Engineer: The target is a DUF1853 family protein from Flavobacteriia: MDFKTKVIQKRYDGYLATSSLWLNQPIFGLHQFKIDSLSHKIDVLLDDKIRLGKYIERFVSNHLATKNNIKIVAENNQILKEKRTLGELDCLLLKDDKPIHLEIIYKFYLYDDSVGSNEIEHFIGPNRKDALIEKITKLKDKQLPLLYSEACKPYLNQYKINLEEVQQQVLFKAQLFLPYSNQDIDFQILNKDCVQGYYIQLKELKEFTDFKFYIPTKKDWLITPHEQVNWIEFTEFKRVLDEFVSRKFSPLVWIKSKKGNLTKGFVVWWV

The starting nanobody, numbered sequentially along its chain: DVQLQASGGGSVQAGGSLRLSCVASQNLDYFYNVGWYRQVPGSQRERVALIAYDFRNYAGSVEGRFTISRDNAKNSIYLQMNNLKPEDSAVYYCRALSEDIYWGQGTQVTVSS

Computed backbone of the complex, before any changes:
């Protein structure tokens, strides 16, 4: 039996199940690309050596291909000027014969109200090296405007896409995590269905000594927690965790309570 | 329904200035791309200037002479046109993009030599 195919399918199912980060109205003019979660089984093999972002782009490509009203025109177009890369257009597609420039984003964010001054600004990456507002700014300032650059014109002509008809959208999915100590967070802008669990500070670990843990590889951060993994006890978990903390890496973990309840969370190296 | 009301056209001598305005009936924050296009009878509509998110783009023929701006508080899009030339004579249309493409009715600009 093909174990790798089953793992890829669970990752794909996790991608499909992840909600769009906002639903009803655009934020900062960013319109979400609407696509339902129905799909065929994924039966392609993917190289685990590629980065998660590129891995997700293969899932999006497969997902789009299952829809009979969508035609992918081009993917991963590097836009060059004078032999230098200006950027990349993630996807050009037709939906109901209308051209769309689609940028693809899949992120993990933790709520920290000590950062920033509003809901959007409170969401940061697990290692404090990125933030939701920074990604939104990059989309608006660089990634989406690239379509209108002079360097992009030959590519659009090659694909017979009339620039004036192109609509720009994002497929922006995220898993959100709230502080273990305060999970009663009011969402005014973002989609609360993106909340997948909580994050734990090192000082809070003493409350988890009766729990069991599993530390998935990064590609498996997509997977919904299940029982069929090698659970470890707190003492061994703490020993493994010290390795992650020493290199300032916040791992995603599966957490099983004494009663057997499963959840997903981060253990953060920072205070 | 989104409606765009363009105004500010008129007649001016070469070298003069005009300011076009376009008022949207819906909150301008919903539009990620706003712009001005122009059309001479018998020709296709051509892009003059646009704002895509925070990026501005101008046609080569107007660069340095025209400035596009938006005021979200007033739901308005502007085109400041300086040093006008007879070649700038056209009907000017504002356009806004969200989930669909919306056009204004147009305002005539006539530049005499």
């Amino acid at each position: 039996m093909d174990f790798k195919t089953k793992v890829i399918q669970k990752r794909y199912d996790g991608y499909l199940a992840t909600s769009s980060l906002w639903l009803n109205q655009p934020i900062f003019g960013l319109h979400q690309f609407k696509i339902d979660s129905l799909s065929h089984k994924i039966d392609v093999l993917l190289d685990d050596k590629i980065r998660l972002g590129k891995y997700i782009e293969r899932f999006v490509s497969n997902h789009l291909a299952t829809k009979n009203n969508i035609k992918i025109v081009a993917e991963n177009n590097q836009i060059l000027k004078e032999k230098r890369t200006l950027g990349e257009l993630d996807c050009l597609l037709l939906k109901d014969d209308k051209p769309i420039h689609l940028e693809i984003i899949y992120k993990f964010y933790l709520y920290d109200d000590s950062v920033g001054s509003n809901e959007i600004e409170h969401f940061i990456g697990p290692n404090r090296k990125d933030a939701l507002i920074e990604k939104i700014t990059k989309l608006k300032d660089k990634q989406l405007p690239l379509l209108y650059s002079e360097a992009c014109k030959p590519y659009l002509n090659q694909y017979k896409i009339n620039l004036e008809e192109v609509q720009q959208q994002v497929l922006f999915k995220a898993q959100l995590f709230l502080p273990y100590s305060n999970q009663d967070i009011d969402f005014q802008i973002l989609n609360k269905d993106c909340v997948q669990g909580y994050y734990i500070q090192l000082k809070e670990l003493k409350e988890f000594t009766d729990f069991k843990f599993y530390i998935p590889t990064k590609k498996d951060w997509l997977i919904t927690p299940h029982e069929q993994v090698n659970w470890i006890e707190f003492t061994e978990f703490k020993r493994v965790l010290d390795e992650f903390v020493s290199r300032k890496f916040s791992p995603l973990v599966w957490i099983k309570s004494k009663k057997g309840n499963l959840t997903k969370g981060f253990v953060v190296w920072w205070v | 329904d989104v409606q765009l009301q363009a105004s500010g056209g008129g007649s001016v001598q070469a070298g003069g200035s005009l300011r076009l305005s376009c008022v949207a009936s819906q909150n301008l924050d919903y539009f990620y791309n706003v712009g001005w296009y122009r059309q001479v009878p018998g020709s296709q509509r051509e892009r003059v200037a646009l704002i895509a998110y925070d990026f501005r783009n101008y046609a080569g023929s107007v660069e340095g002479r025209f400035t596009i701006s938006r005021d979200n508080a007033k739901n308005s899009i502007y085109l400041q046109m300086n040093n006008l030339k007879p070649e700038d004579s056209a009907v000017y249309y504002c356009r806004a993009l969200s989930e669909d493409i919306y056009w204004g009715q147009g305002t005539q600009v006539t530049v005499s030599s």

Analyst: All structures and binding effects here are computed predictions, not laboratory measurements.

Engineer: Do threonine in place of Tyr53 in CDR2 and aspartate in place of Glu99 in CDR3 undermine the starting design?

Analyst: No, they improve predicted binding, and this mutant becomes the current lead. Tyr53 lies against target Gly29, Leu30, Lys140 and Leu144; threonine keeps only Gly29. Binder residue 99 moves its backbone hydrogen bond from target Gln167 to Lys98, while binder Tyr32 gains target Gln167 and Gln169. The smaller side chains may let the loops resettle.

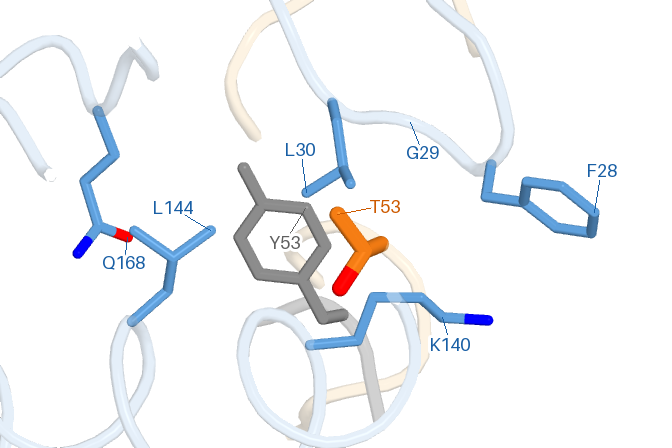
Threonine in place of Tyr53 near target Gly29 and Leu144, with the old side chain gray, the new orange and target residues blue. Here and below, any dashes link polar atoms that lie close in one sampled model; a bond that most other predictions lack is treated as absent in the text.

Engineer: What do histidine in place of Arg95 and glutamine in place of Asp99, both in CDR3, do to affinity?

Analyst: They sharply reduce predicted affinity. Glutamine keeps the backbone bond to target Lys98, but the shorter histidine loses arginine's bond to the backbone of target Glu164. The binder's framework residues Tyr37 and Arg47 also release Glu164, suggesting that this cluster matters.

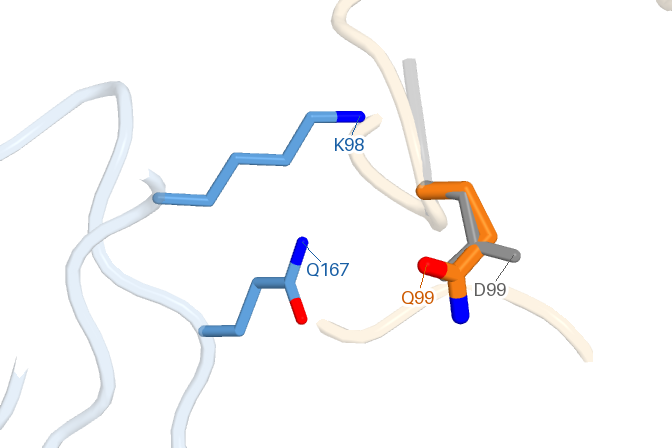
Glutamine in place of Asp99 beside target Lys98 and Gln167.

Engineer: Which way does binding move with serine in place of Asp29 in CDR1 and tryptophan in place of Asp54 in CDR2?

Analyst: Far downward, in the prediction. Serine gains a backbone bond to target His31, and tryptophan spreads over target Gly29, Lys140, Leu144 and Pro145, but Asp54's salt bridge to Lys140 goes. The added surface evidently doesn't help enough.

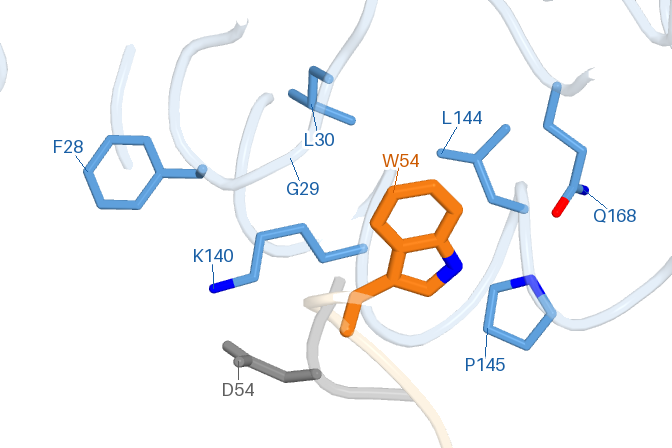
Tryptophan in place of Asp54 among target Gly29, Lys140, Leu144 and Pro145.

Engineer: Do glutamate in place of Asp29, phenylalanine in place of Tyr32 in CDR1 and lysine in place of Leu97 in CDR3 undermine the current lead?

Analyst: Yes, predicted binding suffers badly. Glutamate, like aspartate, only grazes the target. Phenylalanine keeps the ring contacts but lacks the hydroxyl that bonds to target Gln169. Lysine shifts from target Gln167 to Glu165, and binder Asp100 loses its salt bridge to target Lys98.

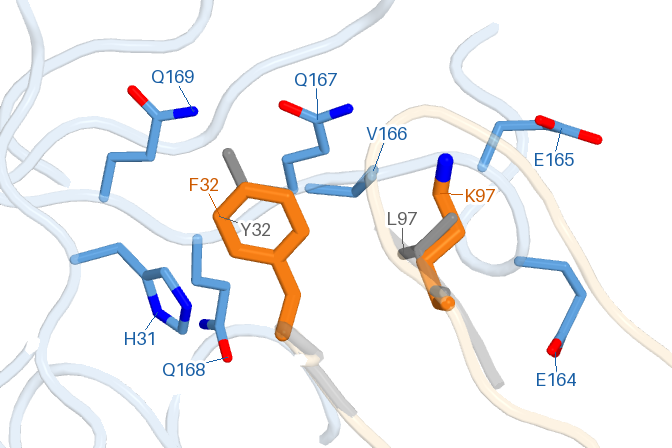
Phenylalanine in place of Tyr32 and lysine in place of Leu97 near target Glu165, Gln167 and Gln169.

Engineer: How is affinity affected by leucine in place of Tyr30 in CDR1 and proline in place of Arg56 in CDR2?

Analyst: Predicted affinity rises, making this the current lead. Tyr30 only brushes target His31, whereas leucine rests on target Pro26, a plausible nonpolar match. Proline hardly reaches target Tyr148 but may stiffen its loop. Binder Asn33 gains a bond to target Glu164 and binder Leu50 meets target Leu163, although the salt bridge to target Lys140 disappears.

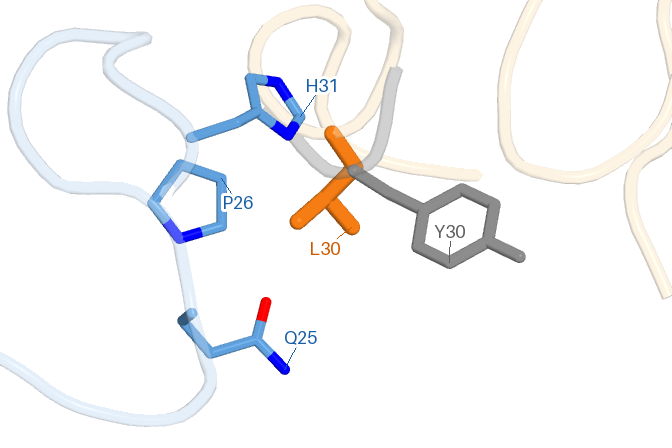
Leucine in place of Tyr30 near target Pro26 and His31.

Engineer: Where does binding go with lysine in place of Asp29, phenylalanine in place of Tyr32 and glutamate in place of Arg95?

Analyst: Steeply down in the prediction, with no reliable docking to inspect. Tyr32's hydroxyl is gone, and glutamate puts a negative charge where arginine holds target Glu164, so repulsion is plausible.

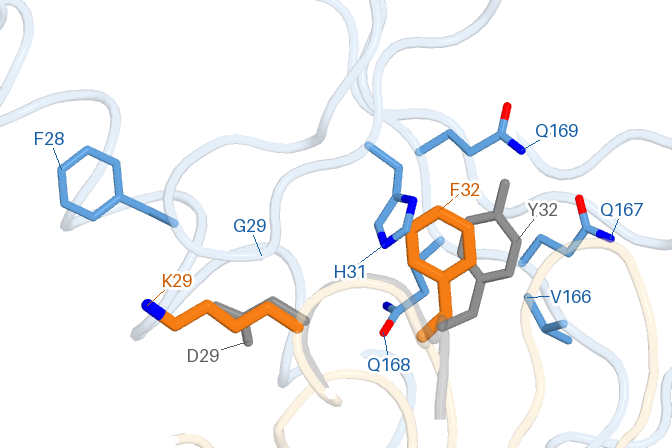
Phenylalanine in place of Tyr32 and lysine in place of Asp29, overlaid on the earlier pose near target His31 and Gln169.

Engineer: Is the current lead weakened by isoleucine in place of Tyr32, alanine in place of Ile51 in CDR2 and lysine in place of Leu97?

Analyst: Yes, greatly, by prediction, and the placement is uncertain. Ile51 scarcely meets the target, whereas Tyr32 covers target His31, Gln167 and Gln169, and Leu97 touches target Glu165. Losing the aromatic ring is one possible cause.

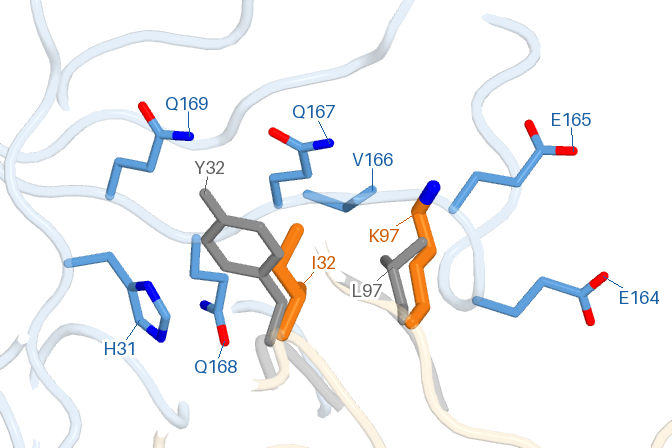
Isoleucine in place of Tyr32 and lysine in place of Leu97, overlaid on the earlier pose near target Glu165 and Gln167.

Engineer: What happens to affinity with phenylalanine in place of Leu50 in CDR2 and threonine in place of Leu97?

Analyst: Predicted affinity drops heavily. Phenylalanine keeps leucine's partners, target Tyr148, Leu163 and Glu164, but threonine has no lasting contact. Binder Asn33 loses its bond to target Tyr148, and binder Arg95 swaps its Glu164 bond for a salt bridge with target Glu165. The larger ring may crowd its neighbors.

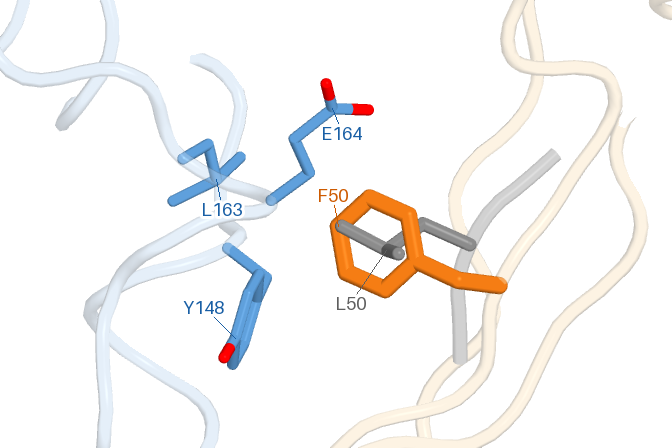
Phenylalanine in place of Leu50 among target Tyr148, Leu163 and Glu164.

Engineer: Which direction does binding take with tyrosine in place of Leu30 and isoleucine in place of Asp99?

Analyst: The prediction is strongly downward. Tyrosine exchanges the packing on target Pro26 for a backbone bond to target His31, and the Asn33 and Leu50 contacts that arrived with leucine vanish. Isoleucine keeps the backbone bond to target Lys98, but lacks a charge to complement it.

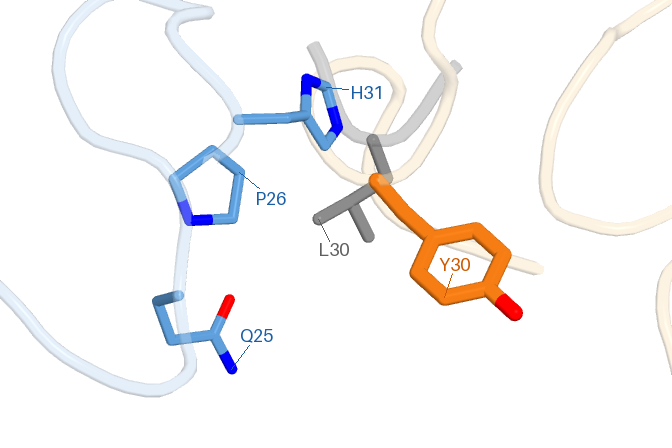
Tyrosine in place of Leu30 near target Pro26 and His31.

Engineer: Do isoleucine in place of Thr53 and threonine in place of Asn57, both in CDR2, undermine the current lead?

Analyst: No, predicted binding keeps pace, and the current lead stays. Isoleucine sits more closely against target Gly29 and Lys140, while threonine keeps target Tyr148 but loses Leu163. Salt bridges to target Lys140 and Lys98 return without a net benefit.

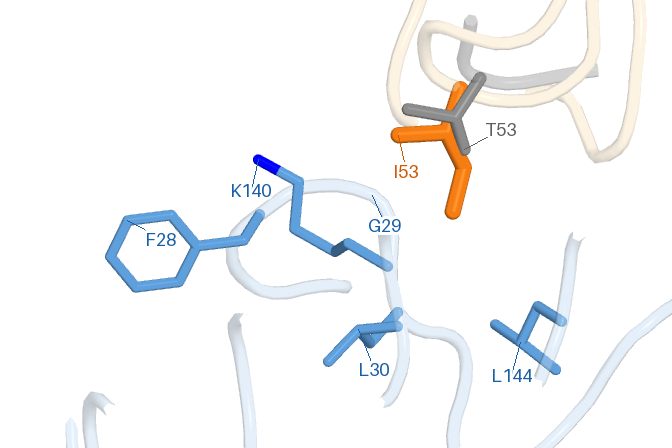
Isoleucine in place of Thr53 near target Gly29 and Lys140.

Engineer: What do threonine in place of Asp29 and asparagine in place of Leu97 do to affinity?

Analyst: They cut predicted affinity substantially. Threonine loses the packing on target Gly29 and the backbone bond to target His31. Asparagine only skims target Glu164 through Gln167, perhaps because it lacks leucine's nonpolar bulk.

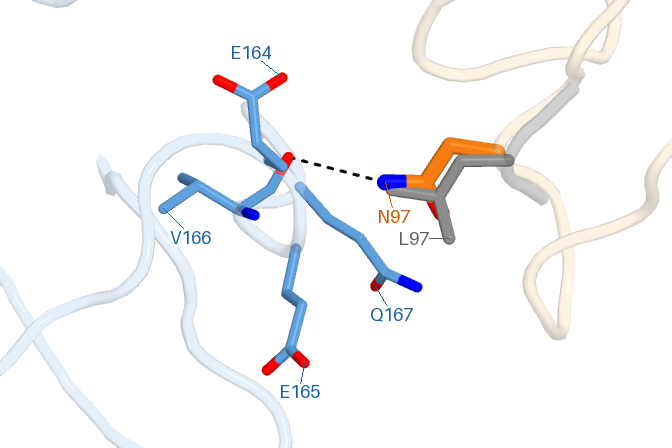
Asparagine in place of Leu97 beside target Glu164 through Gln167.

Engineer: How does binding shift with asparagine in place of Tyr32, tryptophan in place of Ile51 and leucine in place of Ser98 in CDR3?

Analyst: It is predicted to fall a long way. Asparagine touches target Gln167 and bonds to the backbone of Gln168, but gives up His31 and Gln169, probably for lack of reach. Tryptophan finds no stable partner, and leucine preserves serine's backbone bond to Gln167.

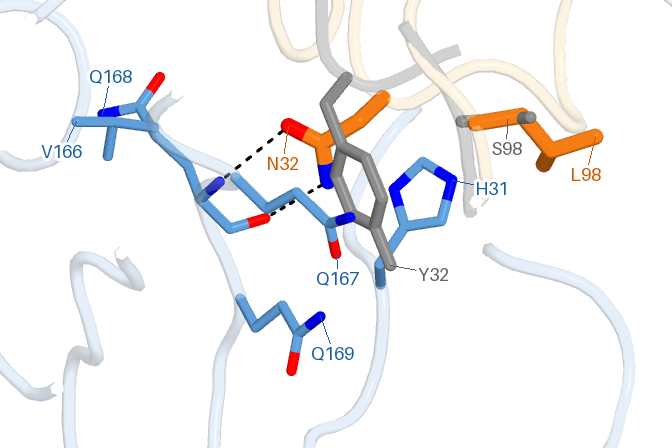
Asparagine in place of Tyr32 and leucine in place of Ser98 near target Gln167 and Gln168.

Engineer: Do threonine in place of Phe55 in CDR2 and glutamate in place of Asp99 set the current lead back?

Analyst: No, predicted binding is about level, so the current lead remains. Threonine still rests against target Pro145 and Tyr148, suggesting that a ring is optional there. Glutamate keeps both the charge and the backbone bond to target Lys98.

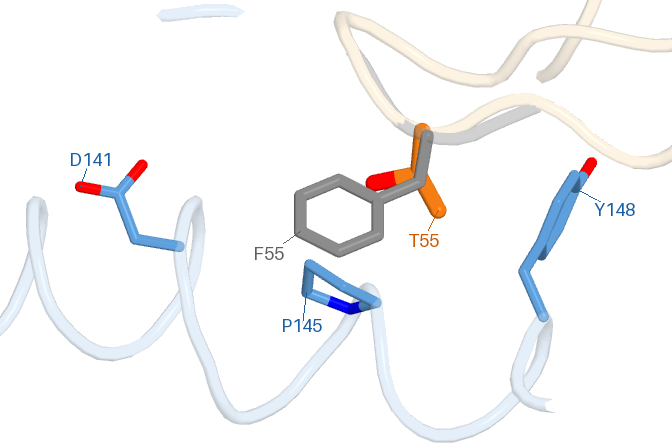
Threonine in place of Phe55 beside target Pro145 and Tyr148.

Engineer: What becomes of affinity with asparagine in place of Asp29, asparagine in place of Phe31 in CDR1 and methionine in place of Leu50?

Analyst: Predicted affinity plunges, and no dependable pose emerges. Asp29 and Leu50 both touch the target in the current lead. Phe31 hardly does, though it might support its loop. The contacts don't identify the cause.

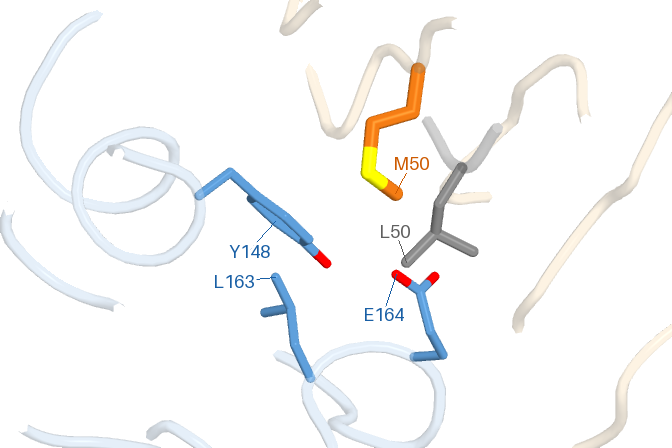
Methionine in place of Leu50, with target Tyr148, Leu163 and Glu164.

Engineer: Which way does binding go with glutamine in place of Phe55, tyrosine in place of Arg95 and aspartate in place of Leu97?

Analyst: Sharply downward in the prediction, with no trustworthy placement. Position 55 already tolerates threonine, so suspicion falls more on removing a positive charge and adding a negative one beside target Glu164 and Glu165.

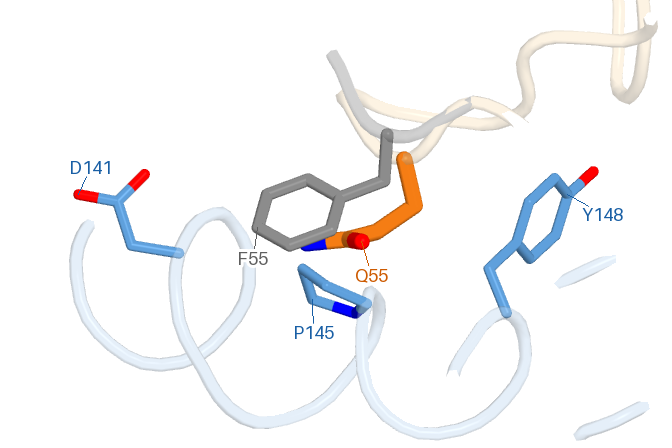
Glutamine in place of Phe55, overlaid on the earlier pose near target Pro145 and Tyr148.

Engineer: Do glutamate in place of Tyr32, tyrosine in place of Asn33 in CDR1 and arginine in place of Asp99 undermine the current lead?

Analyst: Yes, predicted binding is much poorer, and the docking is unresolved. Tyr32's ring goes, as does the small amide bridging target Tyr148 and Glu164. Arginine may also repel target Lys98.

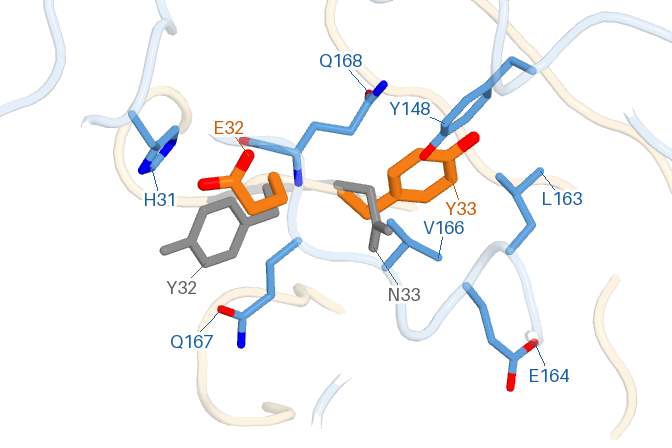
Glutamate in place of Tyr32 and tyrosine in place of Asn33, overlaid on the earlier pose near target His31, Tyr148 and Glu164.

Engineer: What do tyrosine in place of Asp29, histidine in place of Asn57 and asparagine in place of Asp100 in CDR3 do to affinity?

Analyst: They raise predicted affinity, and this becomes the current lead. Tyrosine keeps the backbone bond to target His31, lies against target Gln25 and Pro26, and hydrogen-bonds to Gln25. Histidine keeps target Tyr148 and trades Leu163 for Pro145. Binder residue 100 has no lasting contact either way. The two rings plausibly outweigh the loss of binder Asn33's bonds and Leu30's packing, though neither is tested alone.

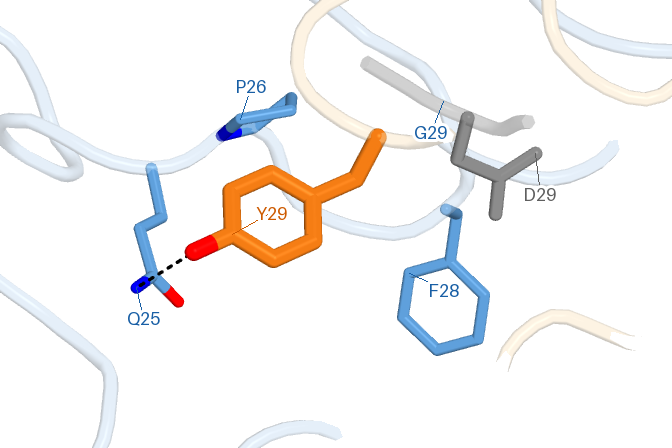
Tyrosine in place of Asp29 near target Gln25 and Pro26.

Engineer: Which design comes out best overall?

Analyst: That last mutant, with a confidently modelled interface and far better predicted binding than the start. It carries Tyr29, Leu30, Thr53, Pro56, His57, Asp99 and Asn100: DVQLQASGGGSVQAGGSLRLSCVASQNLYLFYNVGWYRQVPGSQRERVALIATDFPHYAGSVEGRFTISRDNAKNSIYLQMNNLKPEDSAVYYCRALSDNIYWGQGTQVTVSS

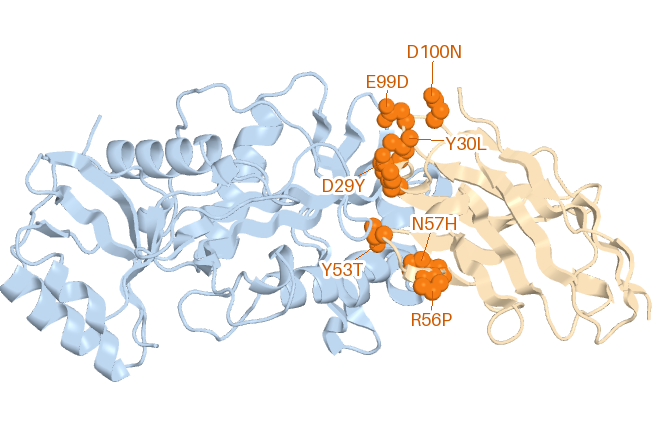
The final complex, with the target pale blue, the binder pale orange and changed side chains as orange spheres.

Engineer: What does this target want from a binder?

Analyst: The predictions favor surrounding target Glu164 with binder Tyr37, Arg47 and Arg95, which supply hydrogen bonds and positive charge. They favor tyrosines at binder positions 29 and 32, where ring and hydroxyl engage the target patches around Gln25 and Gln169. Binder Leu50, Ala52 and His57 cover target Tyr148, while Leu97 and the backbone of binder residues 98 and 99 meet target Gln167 and Lys98. Either acidic residue suits binder position 99, and positions 53 and 55 allow some variety.

They argue against replacing binder Tyr32, Leu50 or Arg95, or making position 97 polar. Since changes always come in groups here, these preferences remain inferences.